The target was an SRPBCC family protein from Halobacteriales.

Target sequence: MGPSSGKDTAPIDYDVLDRLGHRLSGSERFESVEYRPDCAPNSVVLSFDLGYFPVEVERASLQIRWDENNDFSFQYTEHWKDGDHWECRWDCHPNTHSAREHFYSPPDVAPPGTDEPYSEDWRDVTVGILGKLDARIMGLWE

Starting minibinder sequence: MRKSRREEQQERQRRMLEKFRRVLEERGIYVEIVQDDDGEVSIDGKPFSDKELMVFMMRIFWALER

Predicted starting complex, target first:
Amino acid sequence: MGPSSGKDTAPIDYDVLDRLGHRLSGSERFESVEYRPDCAPNSVVLSFDLGYFPVEVERASLQIRWDENNDFSFQYTEHWKDGDHWECRWDCHPNTHSAREHFYSPPDVAPPGTDEPYSEDWRDVTVGILGKLDARIMGLWE
Amino acid sequence: MRKSRREEQQERQRRMLEKFRRVLEERGIYVEIVQDDDGEVSIDGKPFSDKELMVFMMRIFWALER
């Protein structure tokens, strides 16, 4: 069963995606922002400035989806020159009256997270996830 | 023919230091950044290793964006 099989999905919140793209395009973390797919975007994709990374990392990106019911997905991906990939994802299923953050990391497979309260404000969620990514990137320097 | 890992890393570091200085100056913060020919970096006289420098710069970027 794939992760995209949810019956409780809502329409994409294009206003939030647009605001995410504008807010994050101003961050010194990223060198570009794209909305995908071009014709009917359902996500925003941000490419990291590789200056923050060891030279072994050839690209890194963050893909964000946000629905009108405040379900969301942030998927971070690194591509290493040796062909390795590192990924993690944060998502929320709001049908339980609480938000849940799930962490998926190949090759590190974490169990499903505990339910944690969080703001339904995309700004607060984004700040929190960027903090986790900042810690990941800093950790690549040891 | 192609840059070594060390040379490529130093090029990325030089560009990040230029960004760092620019971001601070836009906020009225002025620091003396010295990078010698060997790639040794100091900020206001304090030397930094590559790891310390990257962590330091990222913490500052993070703080200034909030």
């Amino acid at each position: 069963m794939g992760p995209s099989s949810g019956k409780d999905t809502a329409p994409i919140d294009y206003d939030v995606l647009d605001r995410l793209g504008h807010r994050l395009s101003g961050s010194e973390r990223f060198e570009s922002v794209e909305y995908r797919p071009d014709c009917a975007p359902n996500s925003v994709v941000l490419s990291f400035d590789l200056g923050y990374f060891p030279v072994e990392v050839e690209r890194a990106s963050l893909q964000i989806r946000w629905d009108e019911n405040n379900d969301f997905s942030f998927q971070y991906t690194e591509h290493w020159k040796d062909g390795d990939h590192w990924e993690c994802r944060w998502d929320c299923h709001p049908n339980t009256h609480s938000a849940r953050e799930h962490f998926y990391s190949p090759p590190d497979v974490a169990p499903p997270g505990t339910d944690e309260p969080y703001s339904e404000d995309w700004r607060d969620v984004t700040v929190g996830i960027l903090g986790k990514l900042d810690a990941r990137i800093m950790g690549l320097w040891e | 023919m192609r840059k070594s890992r060390r040379e490529e890393q130093q090029e990325r570091q030089r560009r990040m230091l230029e960004k760092f200085r620019r971001v601070l100056e836009e906020r009225g913060i002025y620091v003396e950044i010295v990078q010698d020919d060997d790639g040794e970096v100091s900020i206001d006289g304090k030397p930094f290793s590559d790891k310390e420098l990257m962590v330091f710069m990222m913490r500052i970027f993070w703080a200034l964006e909030r």

All structures, and all gains, losses or ties in binding, were computed rather than measured.

## Mutant 1: M16L/K51H

There was reason to expect that M16L/K51H made binding stronger, and this mutant replaced the starting design as the incumbent. Binder Leu16, in helix 1, covered target Gly51 and Tyr52 as methionine had. In helix 2, His51 exchanged lysine's salt bridge with target Glu142 for a hydrogen bond. Neither change clearly explained the gain.

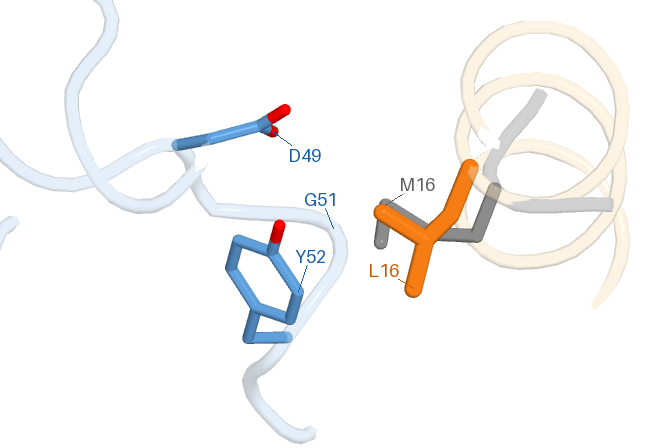
M16L near target Asp49, Gly51 and Tyr52, with the old side chain gray, the new one orange and target residues blue. Each close-up shows one of several predicted models, with close polar atoms joined by dashes; the description keeps to bonds found in a majority of the models.

## Mutant 2: E65A

Predicted binding by the E65A mutant trailed that of the incumbent. Binder Glu65 had hydrogen-bonded to target Ser27 and the Glu28 backbone and formed a salt bridge with Arg29. Alanine, short and uncharged, only grazed that arginine, which probably explained the decline. Glutamate was retained.

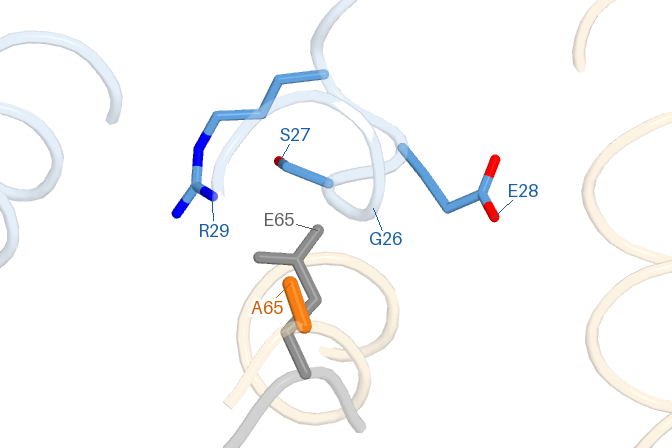
E65A beside target Gly26, Ser27, Glu28 and Arg29.

## Mutant 3: M58L/W62F

For this binder, M58L/W62F was predicted to help binding, and both substitutions were carried forward. Binder Leu58 kept target Tyr52 and Met138 but gave up Asp134 and Ile137. Binder Phe62 reached all four, as well as target Arg29, tryptophan's only partner. The smaller ring may have fitted this partly hydrophobic surface better, although neither substitution was tested alone.

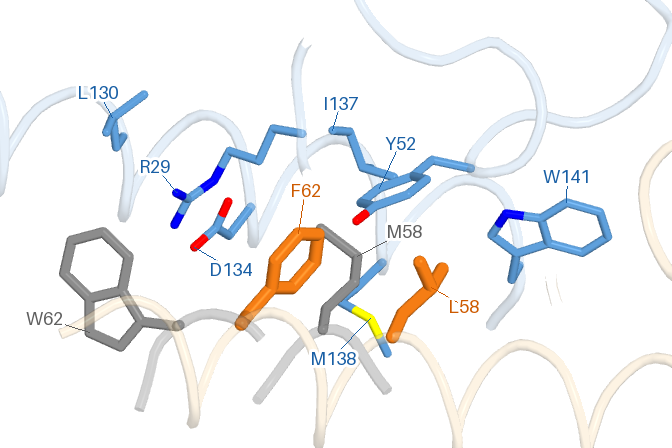
M58L/W62F among target Arg29, Tyr52, Asp134, Ile137 and Met138.

## Mutant 4: R5P/D50P

Once R5P/D50P was made, the modelled interaction remained about as strong, and the incumbent stood. Binder Pro5 lost arginine's salt bridge with target Glu56 and scarcely reached Val55. Binder Pro50 rested against target Trp141, where aspartate had made no lasting contact. Either both changes were minor or they offset each other.

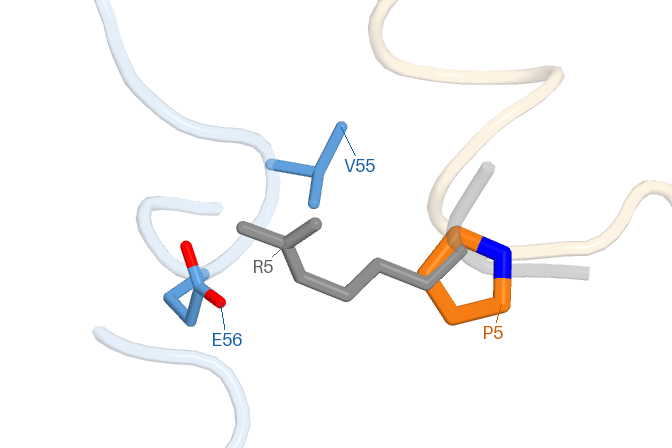
R5P beside target Val55 and Glu56.

## Mutant 5: K19L/R22H

K19L/R22H was expected to make binding much weaker and was discarded. Binder Lys19 had formed salt bridges with target Glu28 and Asp49 and a hydrogen bond to the Glu28 backbone, while binder Arg22 had paired with the same glutamate. Neither replacement held a stable contact, suggesting that this acidic patch needed a positively charged partner.

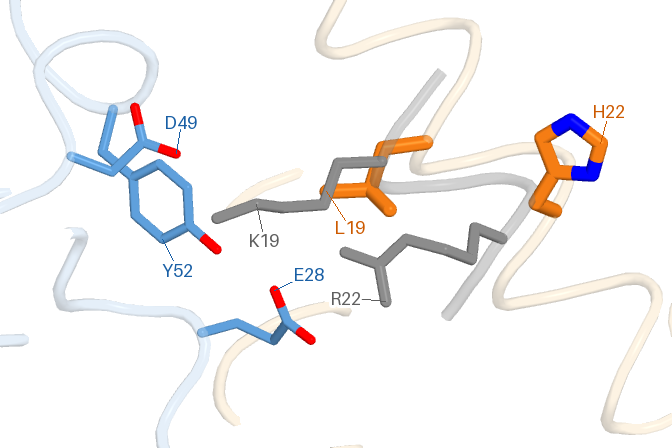
K19L/R22H near target Glu28, Asp49 and Tyr52.

## Mutant 6: K19R

Computed binding by the K19R mutant fell far behind that of the incumbent, so lysine stayed. Binder Arg19 reproduced lysine's bonds to target Glu28 and Asp49, although binder Arg22 lost its salt bridge. The bulkier guanidinium group may have disturbed its neighbor, but the contacts did not explain so large a drop. Positive charge alone appeared insufficient.

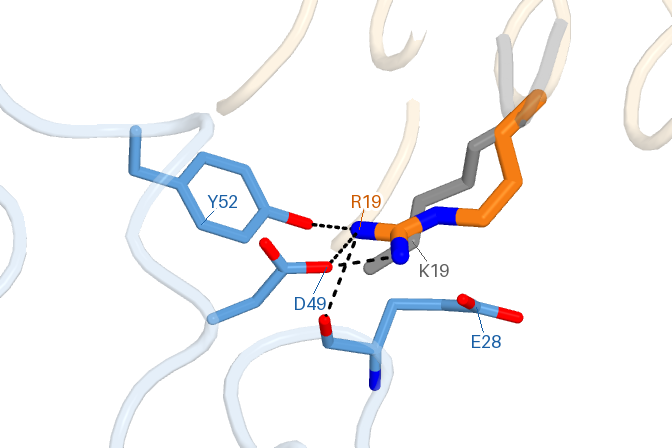
K19R near target Glu28, Asp49 and Tyr52.

## Mutant 7: R5K/F62W

In the predictions, R5K/F62W hindered binding, and it was not adopted. Binder Lys5 preserved arginine's contacts with target Val55 and Glu56. Binder Trp62 touched target Arg29 and Asp134 but lost Tyr52, Ile137 and Met138. Reduced hydrophobic packing was a plausible cause, consistent with mutant 3, though the ring change was again not isolated.

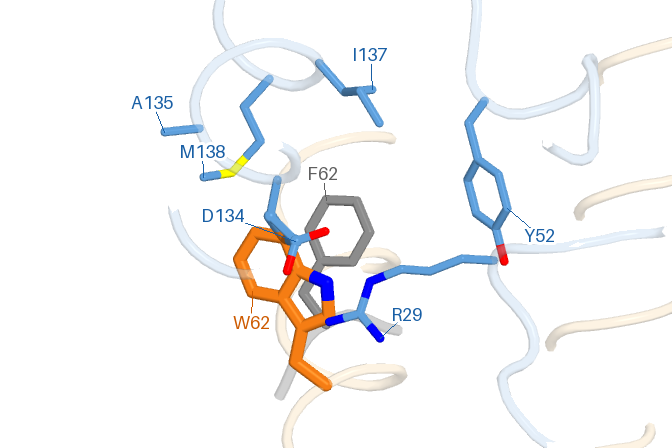
F62W among target Arg29, Tyr52, Asp134, Ile137 and Met138.

## Mutant 8: D50P

With D50P in place, the predicted interaction was about as strong as the incumbent's, and aspartate was kept. Binder Pro50 again met target Trp141 without evident benefit. By inference, R5P had also cost little in mutant 4.

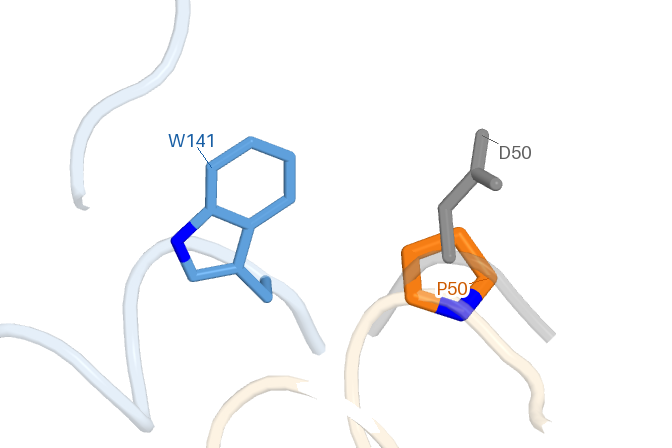
D50P beside target Trp141, with the old binder laid onto the new pose.

## Mutant 9: K19L/H51L

There were grounds to expect far weaker binding from K19L/H51L, which was rejected. The mutant could not be placed reliably on the target, so its contacts were unknown. Leucine could not replace the salt bridges from binder Lys19 to target Glu28 and Asp49, echoing mutant 5. Replacing binder His51, which had leaned on target Trp141, may also have contributed.

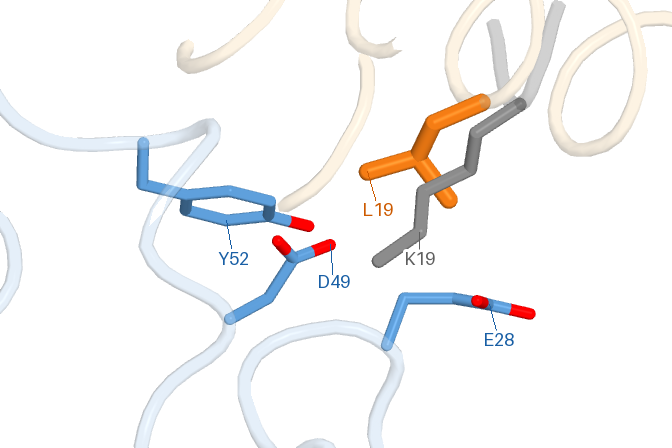
K19L near target Glu28, Asp49 and Tyr52, with the mutant laid onto the earlier design's pose.

## Mutant 10: M57I

Modelled binding by the M57I mutant surpassed that of the incumbent, which it replaced. Binder Met57 had made no persistent target contact, and Ile57 only brushed target Tyr52. Elsewhere, binder Gln9 gained contacts with the target's Phe53 backbone and Pro54, while binder Lys19 and Arg22 lost their salt bridges to target Glu28. The benefit may have been indirect, since the local contacts did not account for it.

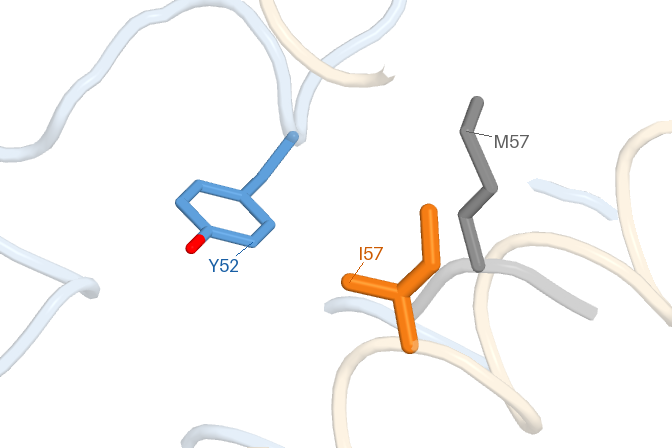
M57I beside target Tyr52.

## Mutant 11: R12I/D50Y

For this binder, R12I/D50Y was computed to hinder binding severely and was dropped. Binder Arg12 had hydrogen-bonded to the backbone of target Leu50, Phe53, Pro54 and Val57. Isoleucine, whose side chain cannot donate hydrogen bonds, merely skimmed target Gly51, and the binder shifted position. Binder Tyr50 kept aspartate's contact with target Trp141, making the lost arginine the likelier, though unproven, cause.

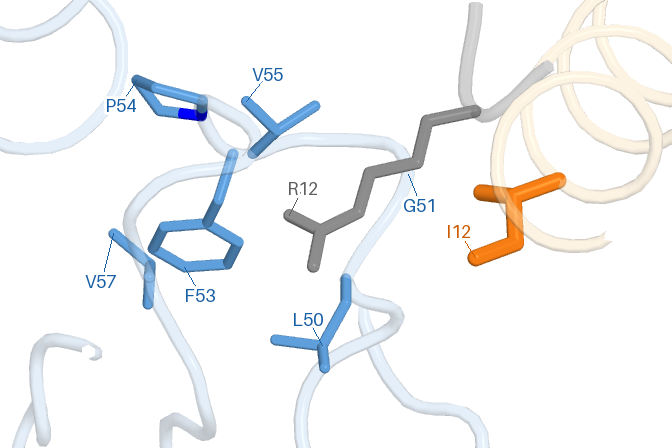
R12I near target Leu50, Gly51, Phe53, Pro54, Val55 and Val57.

## Mutant 12: R12Y/L16T

Once R12Y/L16T was made, the predicted interaction was greatly undermined, and the incumbent remained. Binder Tyr12 still lay against target Leu50 and Val55 but made none of arginine's backbone hydrogen bonds. Binder Thr16 stayed on target Tyr52 and traded packing against Gly51 for a bond to its backbone. Neither the aromatic ring nor the new bond appeared to compensate.

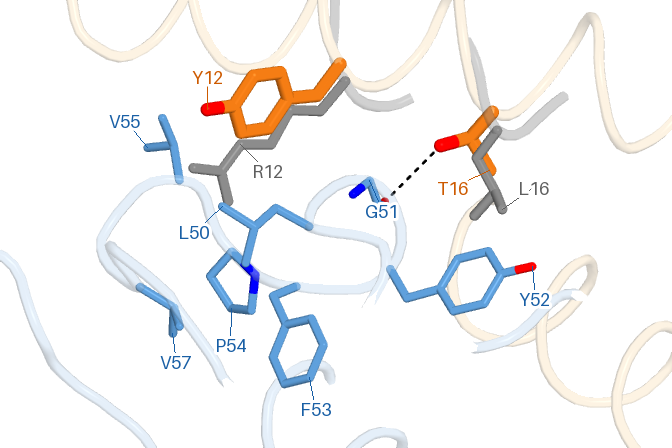
R12Y/L16T along target Leu50 through Val55 and Val57.

## Mutant 13: S4T/R5P

S4T/R5P was expected to leave binding neither appreciably stronger nor weaker and was not carried forward. Binder position 4 had no steady partner with either side chain. Binder Pro5 again gave up the salt bridge to target Glu56, supporting the inference that this pairing near the binder's N terminus was dispensable.

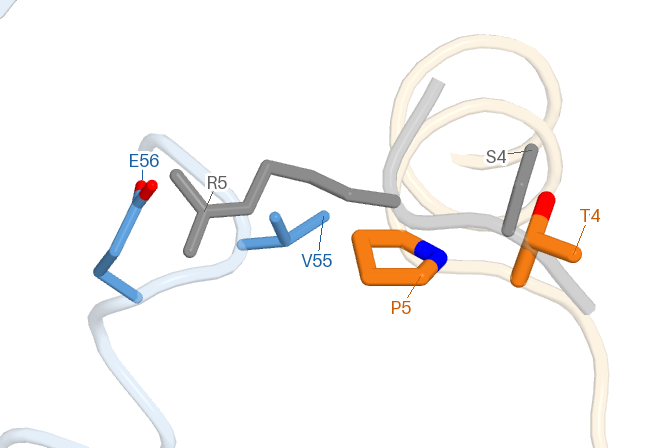
S4T/R5P with target Val55 and Glu56.

## Mutant 14: V23F/F61L

Predicted binding by the V23F/F61L mutant lagged behind that of the incumbent, which was retained. Binder position 23 still touched target Glu28, and binder position 61 still touched target Glu28 and Tyr52. Elsewhere, binder Gln9 lost its bond to target Phe53, and binder Met54 left target Ile137. Relocating the aromatic bulk may have altered the fit, but the contacts gave no clear cause.

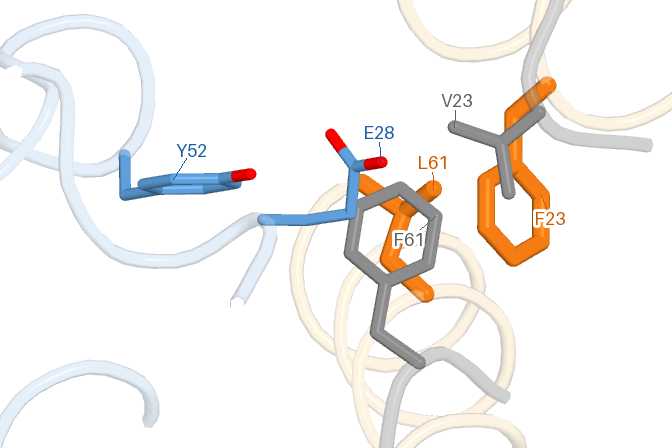
V23F/F61L beside target Glu28 and Tyr52.

## Mutant 15: R12M/L16T

R12M/L16T was predicted to hinder binding sharply and was set aside. Binder Met12 retained only target Leu50, while binder Thr16 again bonded to the target's Gly51 backbone. A long, flexible side chain apparently could not stand in for arginine's hydrogen-bond donors, although threonine may have shared the cost.

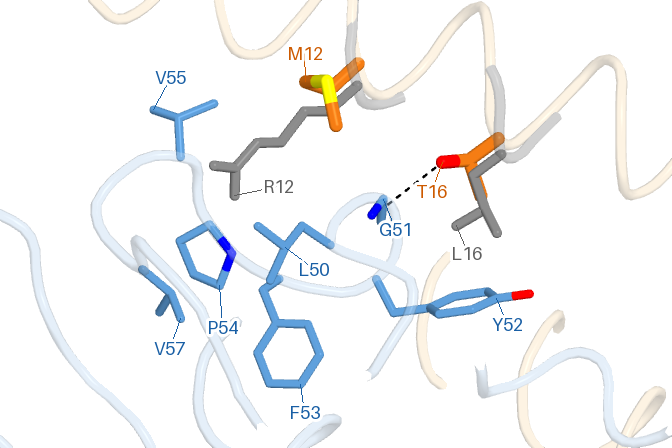
R12M/L16T along target Leu50 through Val55 and Val57.

## Mutant 16: S42T/R59T

After S42T/R59T, the computed interaction was essentially preserved, and the incumbent was unchanged. Binder position 42, on a strand, had no lasting target contact, and binder position 59 only grazed target Met138 before and after. Both probably contributed little to the interface.

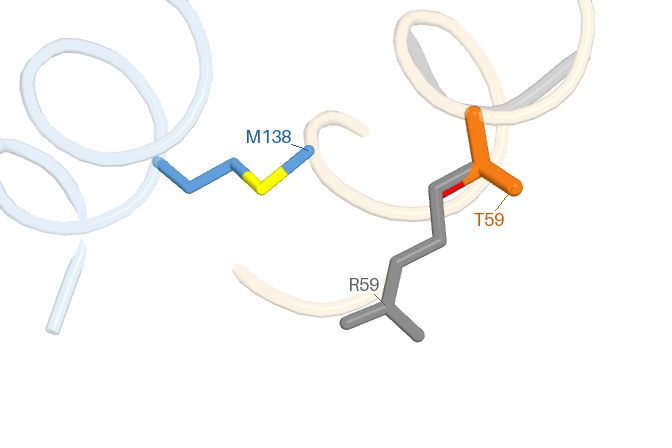
R59T beside target Met138.

## Overall best design and target preferences

The best design was mutant 10, which carried M16L/K51H/M57I/M58L/W62F. It was predicted to bind far better than the starting design, and its interface was modelled with confidence.

Final sequence: MRKSRREEQQERQRRLLEKFRRVLEERGIYVEIVQDDDGEVSIDGKPFSDHELMVFILRIFFALER

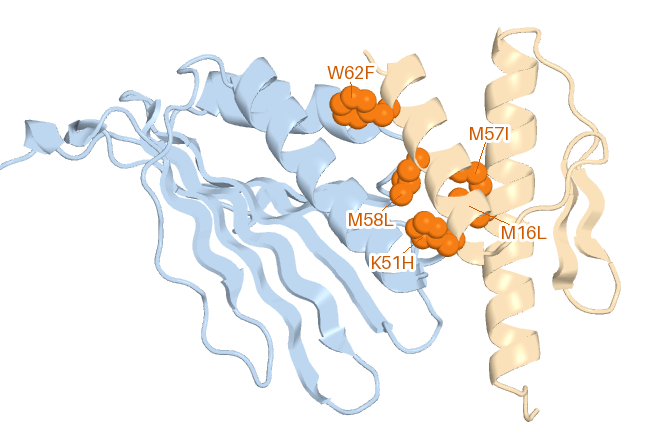
The final complex, with the target pale blue, the binder pale orange and side chains that differ from the start as orange spheres.

The predictions favored three polar anchors on the binder: Arg12, donating hydrogen bonds to the target backbone between Leu50 and Val57; Lys19, facing target Glu28 and Asp49; and Glu65, engaging target Ser27, the Glu28 backbone and Arg29. The case for Arg12 was consistent but rested on double substitutions.

They also favored hydrophobic side chains, with binder Leu16, Met54, Leu58 and Phe61 surrounding target Tyr52 and extending to Ile137, Met138 and Trp141, and binder Ile57 at the margin. Designs with Phe62 fared better than their tryptophan counterparts, although that ring touched only target Val127 in the final model, leaving its role uncertain.

Binder positions 4, 5, 42 and 59 tolerated change, and position 50 accepted proline. The predictions disfavored mutants that removed a polar anchor, exchanged Lys19 even for arginine, or combined a larger residue at binder position 23 with a smaller one at 61.